Fitting an antibody to an actinomycete carrier domain

This site on a carrier domain-containing protein from Actinomycetes poses a mixed chemical problem. Its helices display hydrophobic side chains, which favor burial, beside charged and polar groups, which need partners if they give up water. The binder is an antibody Fv. All structures and binding effects described here are computed, not measured.

Target: MTVSELHHDLAGLVVEASDGQISAADALAEPESLGLLGLTSLGYVRLIQAVEHRYGVVVEPDDDVSGLDTVPALADYLHSRGV

Starting binder: VH: EVQLQQSGPELVKPGASVKVSCKASGYFYSHDAIYWVKQNHGESLEWIAYIEAGSGATFYNQKFQGKATVTLDKSSSTAFMHLNSLTSEDSAVYYCARLDLWTEFWGQGTLVTVSA VL: QAVVTQESALTTSPGETVTLTCRSSTGPVTDNEFFNWVQEKPDHLFSGLIGVTMKRLPGVPARFSGSLTGDKAVLTITGAQTEDEAIYFCALLSDDSVVFGGGTKLTVL

Here is the predicted structure of the unmutated complex.
Amino acid sequence: MTVSELHHDLAGLVVEASDGQISAADALAEPESLGLLGLTSLGYVRLIQAVEHRYGVVVEPDDDVSGLDTVPALADYLHSRGV
Amino acid sequence: EVQLQQSGPELVKPGASVKVSCKASGYFYSHDAIYWVKQNHGESLEWIAYIEAGSGATFYNQKFQGKATVTLDKSSSTAFMHLNSLTSEDSAVYYCARLDLWTEFWGQGTLVTVSA
Amino acid sequence: QAVVTQESALTTSPGETVTLTCRSSTGPVTDNEFFNWVQEKPDHLFSGLIGVTMKRLPGVPARFSGSLTGDKAVLTITGAQTEDEAIYFCALLSDDSVVFGGGTKLTVL
């Protein structure tokens, strides 16, 4: 999967995790934090669960998740896991 | 290790206000939330309020609307709960809890005693 | 407005498997709702055990597990220890609220 395809795929998961309150275009463009777009703490949980299911990864409770705040950061995390 | 440190006990008169602090040992991430809990005489727990670190949004249990105000200062990694117009029914132990994705950390509790 | 119901008290013995249950008055949880489990030990010591209904938190002994069975969240202690004597609360979390159960006092004799 190309970097552009992965970013768009992840933006779609953000749309789902936010129940459509965050657009894919806004998710792709956000440089600092999806929380600034209104993603809730449980929205983040739903997003991580969707990522786990979609890409067959497991995010452990003690993983360094401090940078999982944007689409590019999620893409980098997945790339480090062989996605 | 201690993840949340709450401010010390408060002994106050009816009608007074208190501000309880809850300091995290690390940064609040945008996916974090802090929620506040009252532990009643019968040891039951009541949720008071919830604050999102990312959006700054607040949500209150209707029972505590107007009684409690919660804030979060990301630069000091500290959450606050202000309780106003205290009565003896507000005497309780109050906790903060940090929700960090699926993990959850609790403060040690703050005893508030309202006595004439 | 949801009410979360737990057993008020349970008694077990060291080495036994015990299950604690937690049920919402509004029926089965939606995809936007989760149960958390929290242990209260003497002197008001609260520790998270299970998040997102089933995920054991870091440092929690492997004998603790969370599951959903039918319309109930279940906390299972496989091989209970005397130090597991505590009060166990479940909480139903949604985007804008937290609802606690009444707590289950577990006695280990």
């Amino acid at each position: 999967m190309t970097v552009s395809e992965l970013h768009h795929d992840l933006a779609g998961l953000v749309v789902e995790a936010s129940d459509g309150q965050i657009s894919a275009a806004d998710a792709l463009a956000e440089p600092e934090s999806l929380g600034l777009l209104g993603l809730t703490s449980l929205g983040y949980v739903r997003l991580i669960q969707a990522v786990e299911h979609r890409y067959g990864v497991v995010v452990e409770p003690d993983d360094d998740v401090s940078g999982l705040d944007t689409v590019p950061a999620l893409a980098d995390y997945l790339h480090s896991r062989g996605v | 290790e201690v993840q949340l440190q709450q401010s010390g006990p408060e002994l106050v008169k009816p009608g007074a206000s208190v501000k309880v602090s809850c300091k995290a040992s690390g940064y609040f991430y945008s996916h974090d939330a802090i929620y506040w809990v009252k532990q009643n005489h019968g040891e039951s727990l009541e949720w008071i309020a919830y604050i999102e670190a990312g959006s700054g949004a607040t949500f209150y249990n209707q029972k505590f609307q107007g009684k409690a105000t919660v804030t979060l200062d990301k630069s000091s990694s500290t959450a606050f709960m202000h309780l106003n117009s205290l009565t003896s029914e507000d005497s309780a132990v109050y906790y903060c809890a940090r929700l960090d994705l699926w993990t959850e950390f609790w403060g040690q509790g703050t005893l508030v005693t309202v006595s004439a | 407005q949801a009410v979360v119901t737990q057993e008020s008290a349970l008694t077990t013995s060291p080495g036994e498997t015990v299950t604690l249950t937690c049920r919402s008055s509004t029926g089965p949880v939606t995809d936007n709702e989760f149960f958390n489990w929290v242990q209260e030990k003497p002197d008001h010591l609260f520790s998270g055990l299970i998040g997102v209904t089933m995920k054991r938190l870091p440092g929690v002994p492997a004998r603790f597990s969370g599951s959903l069975t039918g319309d109930k969240a279940v906390l299972t202690i496989t091989g209970a220890q005397t130090e597991d004597e505590a009060i166990y609360f479940c909480a139903l979390l949604s985007d804008d609220s937290v609802v606690f159960g009444g707590g289950t006092k577990l006695t280990v004799l």

Numbering runs sequentially along each chain. Binder residues are marked heavy or light, and all others belong to the target. Each candidate is built from and compared with the template, the best design so far.

1. Q: Does binding improve or worsen with aspartate in place of heavy Ser55 and phenylalanine in place of light Val52? A: Neither is predicted, so the template stays. The ring in CDR-L2 keeps valine's contact with Val45 and adds Leu42, while the aspartate only grazes Gly35 and Gly38. Heavy His31 loses its backbone hydrogen bond to Ser41, which may offset the added packing.

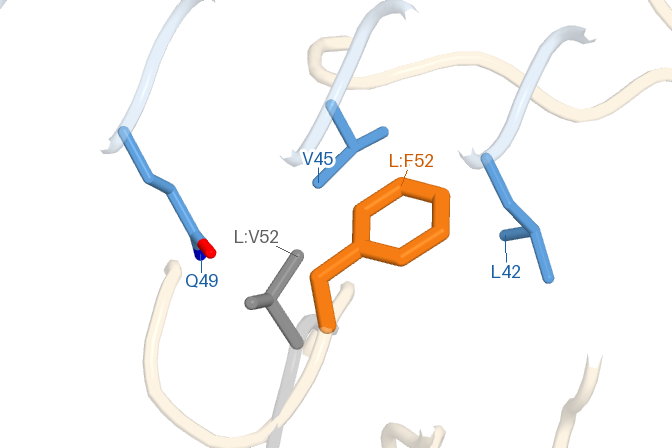
Phenylalanine in place of light Val52 near Leu42, Val45 and Gln49, with the old side chain gray, the new orange and target residues blue. Dashes in these pictures mark polar contacts in a single prediction; the text goes by what most predictions agree on, which may be fewer bonds.

2. Q: Should leucine in place of heavy Ser55, tyrosine in place of light Asn32 and alanine in place of light Pro58 weaken binding? A: No, it should stay about the same. Leucine gains packing against Leu36 and Gly38. Tyrosine rests on Asp19 and Arg46 but gives up asparagine's hydrogen bond to Arg46, and alanine no longer reaches Pro61. Gains and losses plausibly cancel.

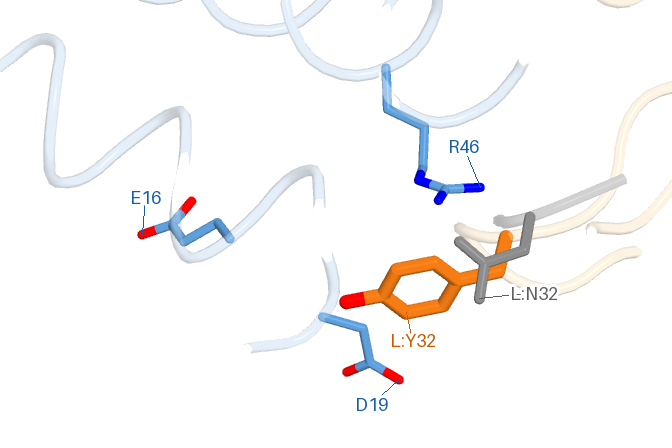
Tyrosine in place of light Asn32, with Glu16, Asp19 and Arg46.

3. Q: Is less affinity retained with arginine in place of light Lys55 and threonine in place of light Ser94? A: No, more is predicted, and this becomes the template. Arginine preserves lysine's salt bridge to target Glu52, while threonine, like serine, just brushes Leu42. Arginine's broad charged group may suit the carboxylate, but the contacts do not explain the gain, and neither edit is tested alone.

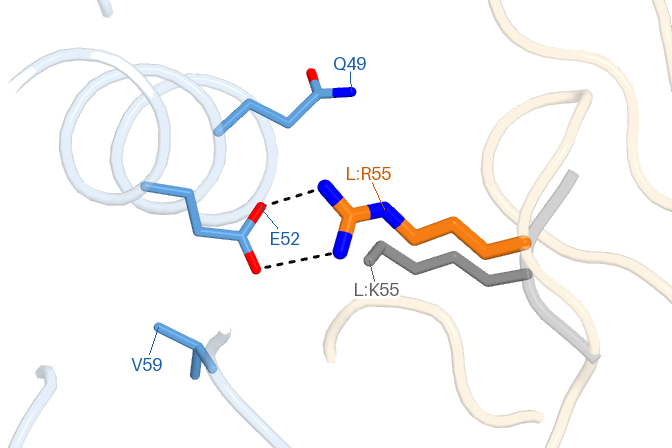
Arginine in place of light Lys55, with target Gln49, Glu52 and Val59.

4. Q: Would phenylalanine in place of heavy His31 and isoleucine in place of heavy Leu101 change binding? A: Essentially no, by prediction, and neither is kept. Phenylalanine holds histidine's packing on Tyr44 and Val65 but cannot hydrogen-bond to the Val65 backbone. In CDR-H3, isoleucine trades Tyr44 for Val45 and Ile48, while heavy Trp102 takes up Tyr44.

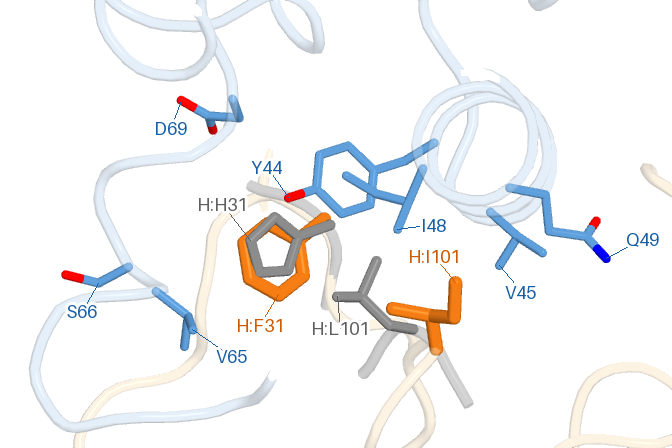
Phenylalanine in place of heavy His31 and isoleucine in place of heavy Leu101, with Tyr44, Val45, Ile48 and Val65.

5. Q: Do aspartate in place of heavy Tyr29, alanine in place of heavy Tyr50 and valine in place of light Phe34 help or hinder? A: They are predicted to hinder greatly. The tyrosines' contacts, with Ser66 and marginally Ser41, disappear. Valine reaches only Leu42, where the CDR-L1 ring also covered Val45 and Arg46. Removing three aromatic rings probably leaves the interface poorly filled.

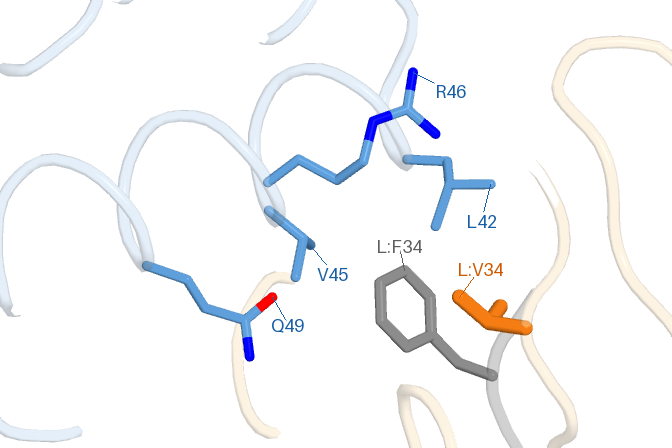
Valine in place of light Phe34, with Leu42, Val45 and Arg46.

6. Q: Is binding better or worse with phenylalanine in place of heavy His31 and asparagine in place of heavy Ser55? A: Most likely neither, so the template stands. The ring again sacrifices the hydrogen bond to Val65, this time adding packing on Ser66. Asparagine skims Gly35, Gly38 and Leu39 without finding a hydrogen-bond partner.

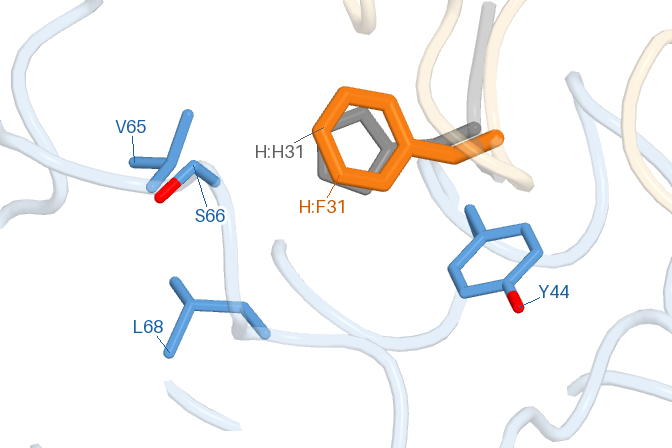
Phenylalanine in place of heavy His31, with Tyr44, Val65 and Ser66.

7. Q: Should proline in place of light Phe34 and asparagine in place of light Asp95 bind worse than the template? A: Yes, far worse in the model. Proline touches Arg46 and Gln49 but abandons Leu42 and Val45. Neutral asparagine in CDR-L3 still hydrogen-bonds to Thr40 but loses the salt bridge to Arg46. The binder shifts, and heavy Ser30 loses its bonds to Ser33 and Asp69. Either edit could be responsible.

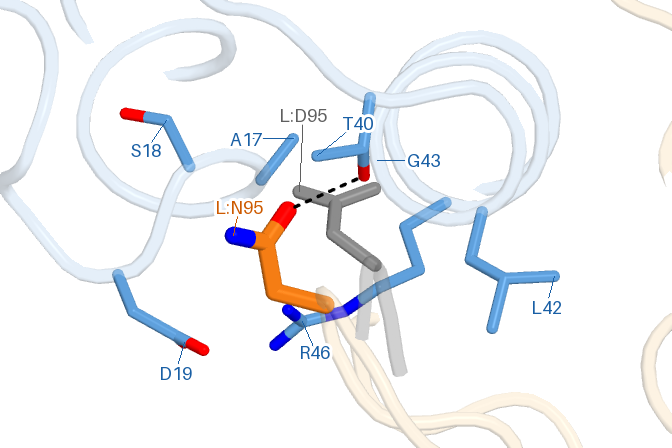
Asparagine in place of light Asp95, with Ser18, Thr40 and Arg46, the old binder laid onto the new pose.

8. Q: Does affinity fall with leucine in place of light Val52 and valine in place of light Leu93? A: Yes, the predicted fall is steep. Leucine still meets Val45, but the shorter valine loses a faint contact with Leu42. Light Phe34 also leaves Val45, and light Asp95 loses its hydrogen bond to Thr40. Since candidate 1 tolerates phenylalanine at light position 52, bulk alone seems an unlikely cause. Light Leu93 may support its neighbors.

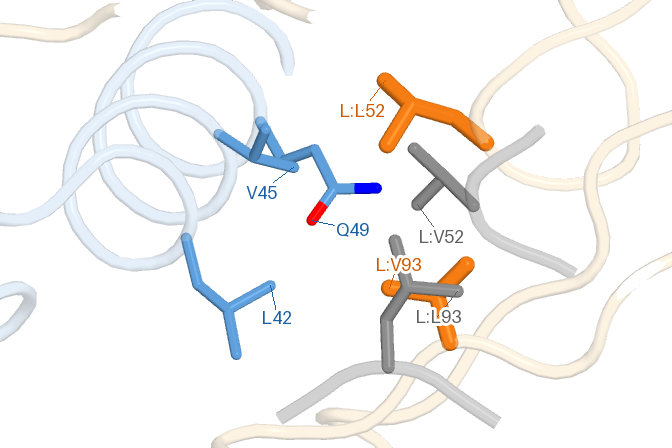
Leucine in place of light Val52 and valine in place of light Leu93, with Leu42, Val45 and Gln49.

9. Q: Would histidine in place of heavy Tyr29, aspartate in place of heavy Glu52 and lysine in place of light Arg55 make a difference? A: Essentially none is expected, and the template remains. Histidine still lies against Ser66, and lysine still pairs with target Glu52. The shorter acid in CDR-H2 stops packing on Ser41 but keeps its hydrogen bond to that residue's backbone. Each replacement preserves the main interaction.

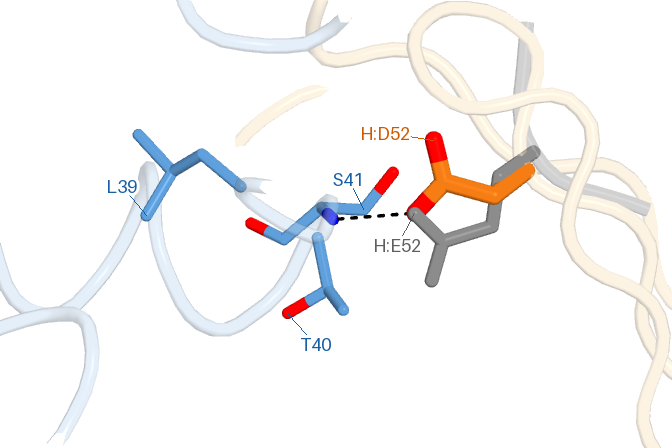
Aspartate in place of heavy Glu52, with Leu39, Thr40 and Ser41.

10. Q: What is the verdict on histidine in place of heavy Tyr29 and tyrosine in place of heavy Ser30? A: A predicted hindrance. The new tyrosine packs on Gly35 and bonds to its backbone, but serine's hydrogen bonds to Ser33 and Asp69 vanish, and histidine now misses Ser66. Because candidate 9 tolerates that histidine, the bulky tyrosine is the likelier cause.

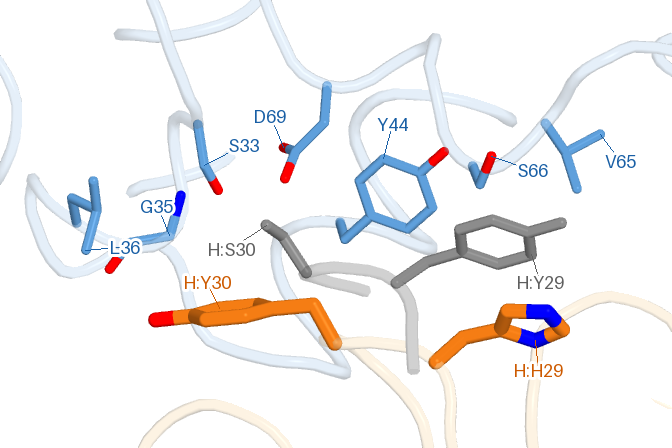
Histidine in place of heavy Tyr29 and tyrosine in place of heavy Ser30, with Ser33, Gly35, Ser66 and Asp69.

11. Q: Does binding get better or worse with aspartate in place of light Phe34 and glutamine in place of light Arg55? A: Much worse, by prediction, and the model cannot place the binder reliably. New contacts are therefore unknown. Presumably a carboxylate suits Leu42 and Val45 poorly, while neutral glutamine cannot replace the salt bridge to target Glu52.

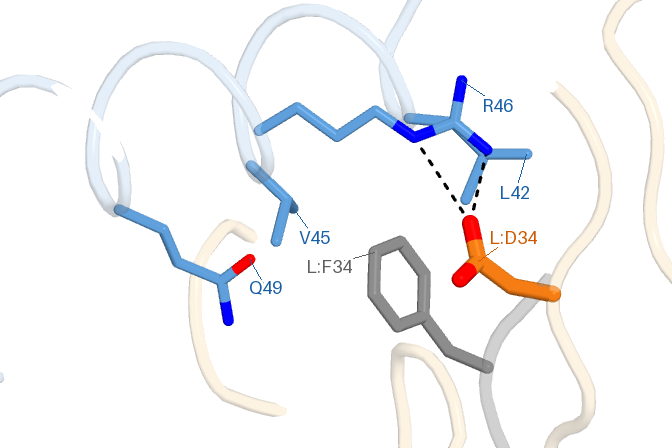
Aspartate in place of light Phe34, with Leu42, Val45 and Arg46.

12. Q: Should binding suffer with phenylalanine in place of heavy His31, asparagine in place of heavy Ser55 and isoleucine in place of heavy Leu101? A: No, it should improve, and all three enter the template. Phenylalanine packs on Tyr44 though no longer Val65, isoleucine moves onto Val45 and Ile48, and asparagine now hydrogen-bonds to the Gly35 backbone, which serine only grazed. The pairs in candidates 4 and 6 bring no gain, suggesting that the edits work together.

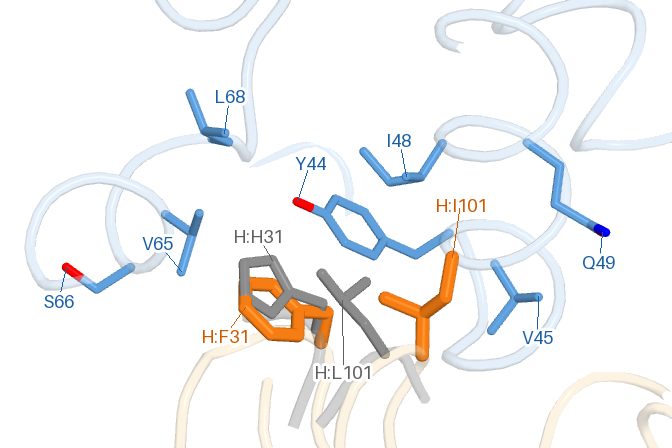
Phenylalanine in place of heavy His31 and isoleucine in place of heavy Leu101, with Tyr44, Val45, Ile48 and Val65.

13. Q: Is less affinity retained with tyrosine in place of heavy Phe31, serine in place of heavy Asn55 and lysine in place of light Arg55? A: Yes, far less is predicted. Tyrosine adds hydrogen bonds to the Val65 and Ser66 backbones, and lysine keeps the salt bridge. However, serine loses the Gly35 bond, heavy Ile101 leaves Val45 and Ile48, and heavy Trp102 leaves Tyr44. The new polar contacts apparently cannot repay those losses.

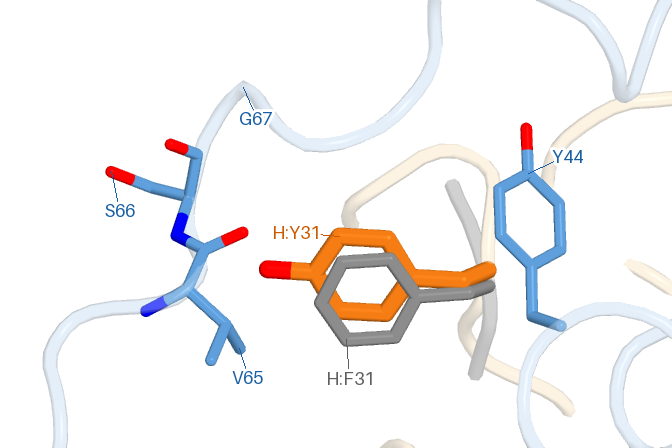
Tyrosine in place of heavy Phe31, with Tyr44, Val65 and Ser66.

14. Q: Would asparagine in place of heavy Ser30, leucine in place of heavy Phe31 and valine in place of light Phe34 alter binding? A: Yes, it is predicted to be much weaker. Asparagine touches Ser33 but drops the hydrogen bond to Asp69. Leucine keeps Tyr44 and spreads onto Gly35, Leu39 and Asp69. Valine again loses Val45 and Arg46, making it a suspect shared with candidate 5.

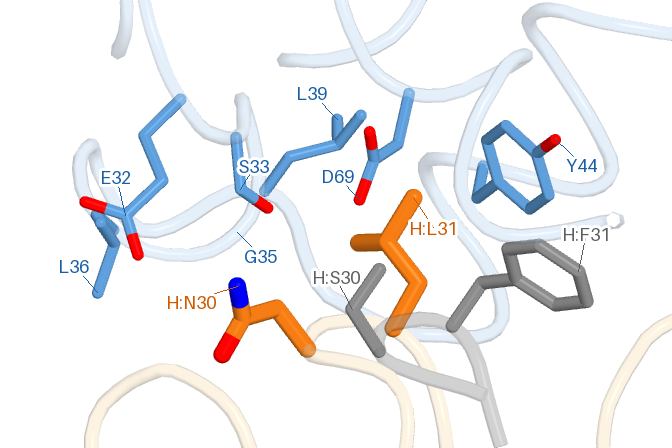
Asparagine in place of heavy Ser30 and leucine in place of heavy Phe31, with Ser33, Gly35, Leu39, Tyr44 and Asp69.

15. Q: Are aspartate in place of heavy Asn55, leucine in place of light Arg55 and phenylalanine in place of light Leu93 a help or a hindrance? A: A severe predicted hindrance, leaving no dependable model of the complex. Leucine cannot form a salt bridge with target Glu52, and phenylalanine may crowd Leu42. Aspartate lacks the amide hydrogen that could bond to Gly35, though candidate 1 tolerates it. The blame cannot be divided.

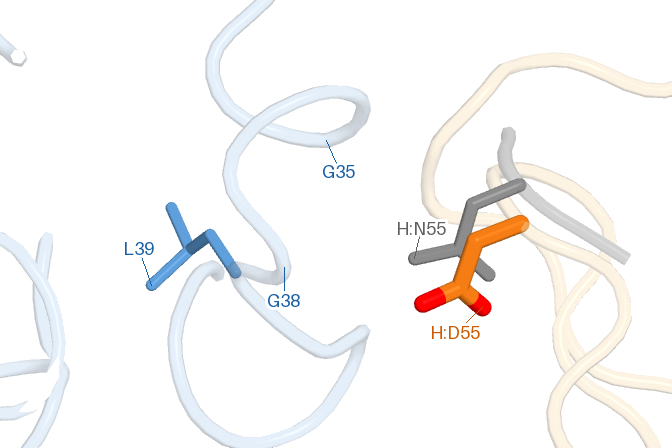
Aspartate in place of heavy Asn55, with Gly35, Gly38 and Leu39.

Candidate 12 is the best overall, carrying heavy Phe31, Asn55 and Ile101 with light Arg55 and Thr94. It is predicted to bind far better than the starting design, through a confidently modelled interface.

Final binder: VH: EVQLQQSGPELVKPGASVKVSCKASGYFYSFDAIYWVKQNHGESLEWIAYIEAGNGATFYNQKFQGKATVTLDKSSSTAFMHLNSLTSEDSAVYYCARLDIWTEFWGQGTLVTVSA VL: QAVVTQESALTTSPGETVTLTCRSSTGPVTDNEFFNWVQEKPDHLFSGLIGVTMRRLPGVPARFSGSLTGDKAVLTITGAQTEDEAIYFCALLTDDSVVFGGGTKLTVL

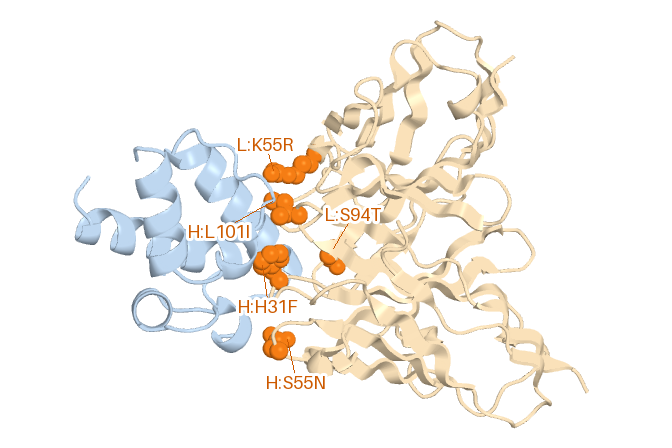
The final complex, with the target pale blue, the binder pale orange and side chains that differ from the start as orange spheres.

The predictions favor hydrophobic cover for the target's central helix: an aromatic light Phe34 over Leu42 and Val45, heavy Phe31 and Trp102 against Tyr44, and a branched heavy Ile101 on Val45 and Ile48. Around this patch, they favor a positive side chain at light 55 for target Glu52, light Asp95 for Arg46 and Thr40, and an acid at heavy 52 for the Ser41 backbone. A small heavy Ser30 suits Asp69, and heavy Asn55 suits Gly35 when accompanied by heavy Phe31 and Ile101.

Although these edits are only tested in combination, the predictions argue against removing the light Phe34 ring, neutralizing either salt bridge, enlarging heavy Ser30, resizing light Leu93, or trading central packing for peripheral hydrogen bonds.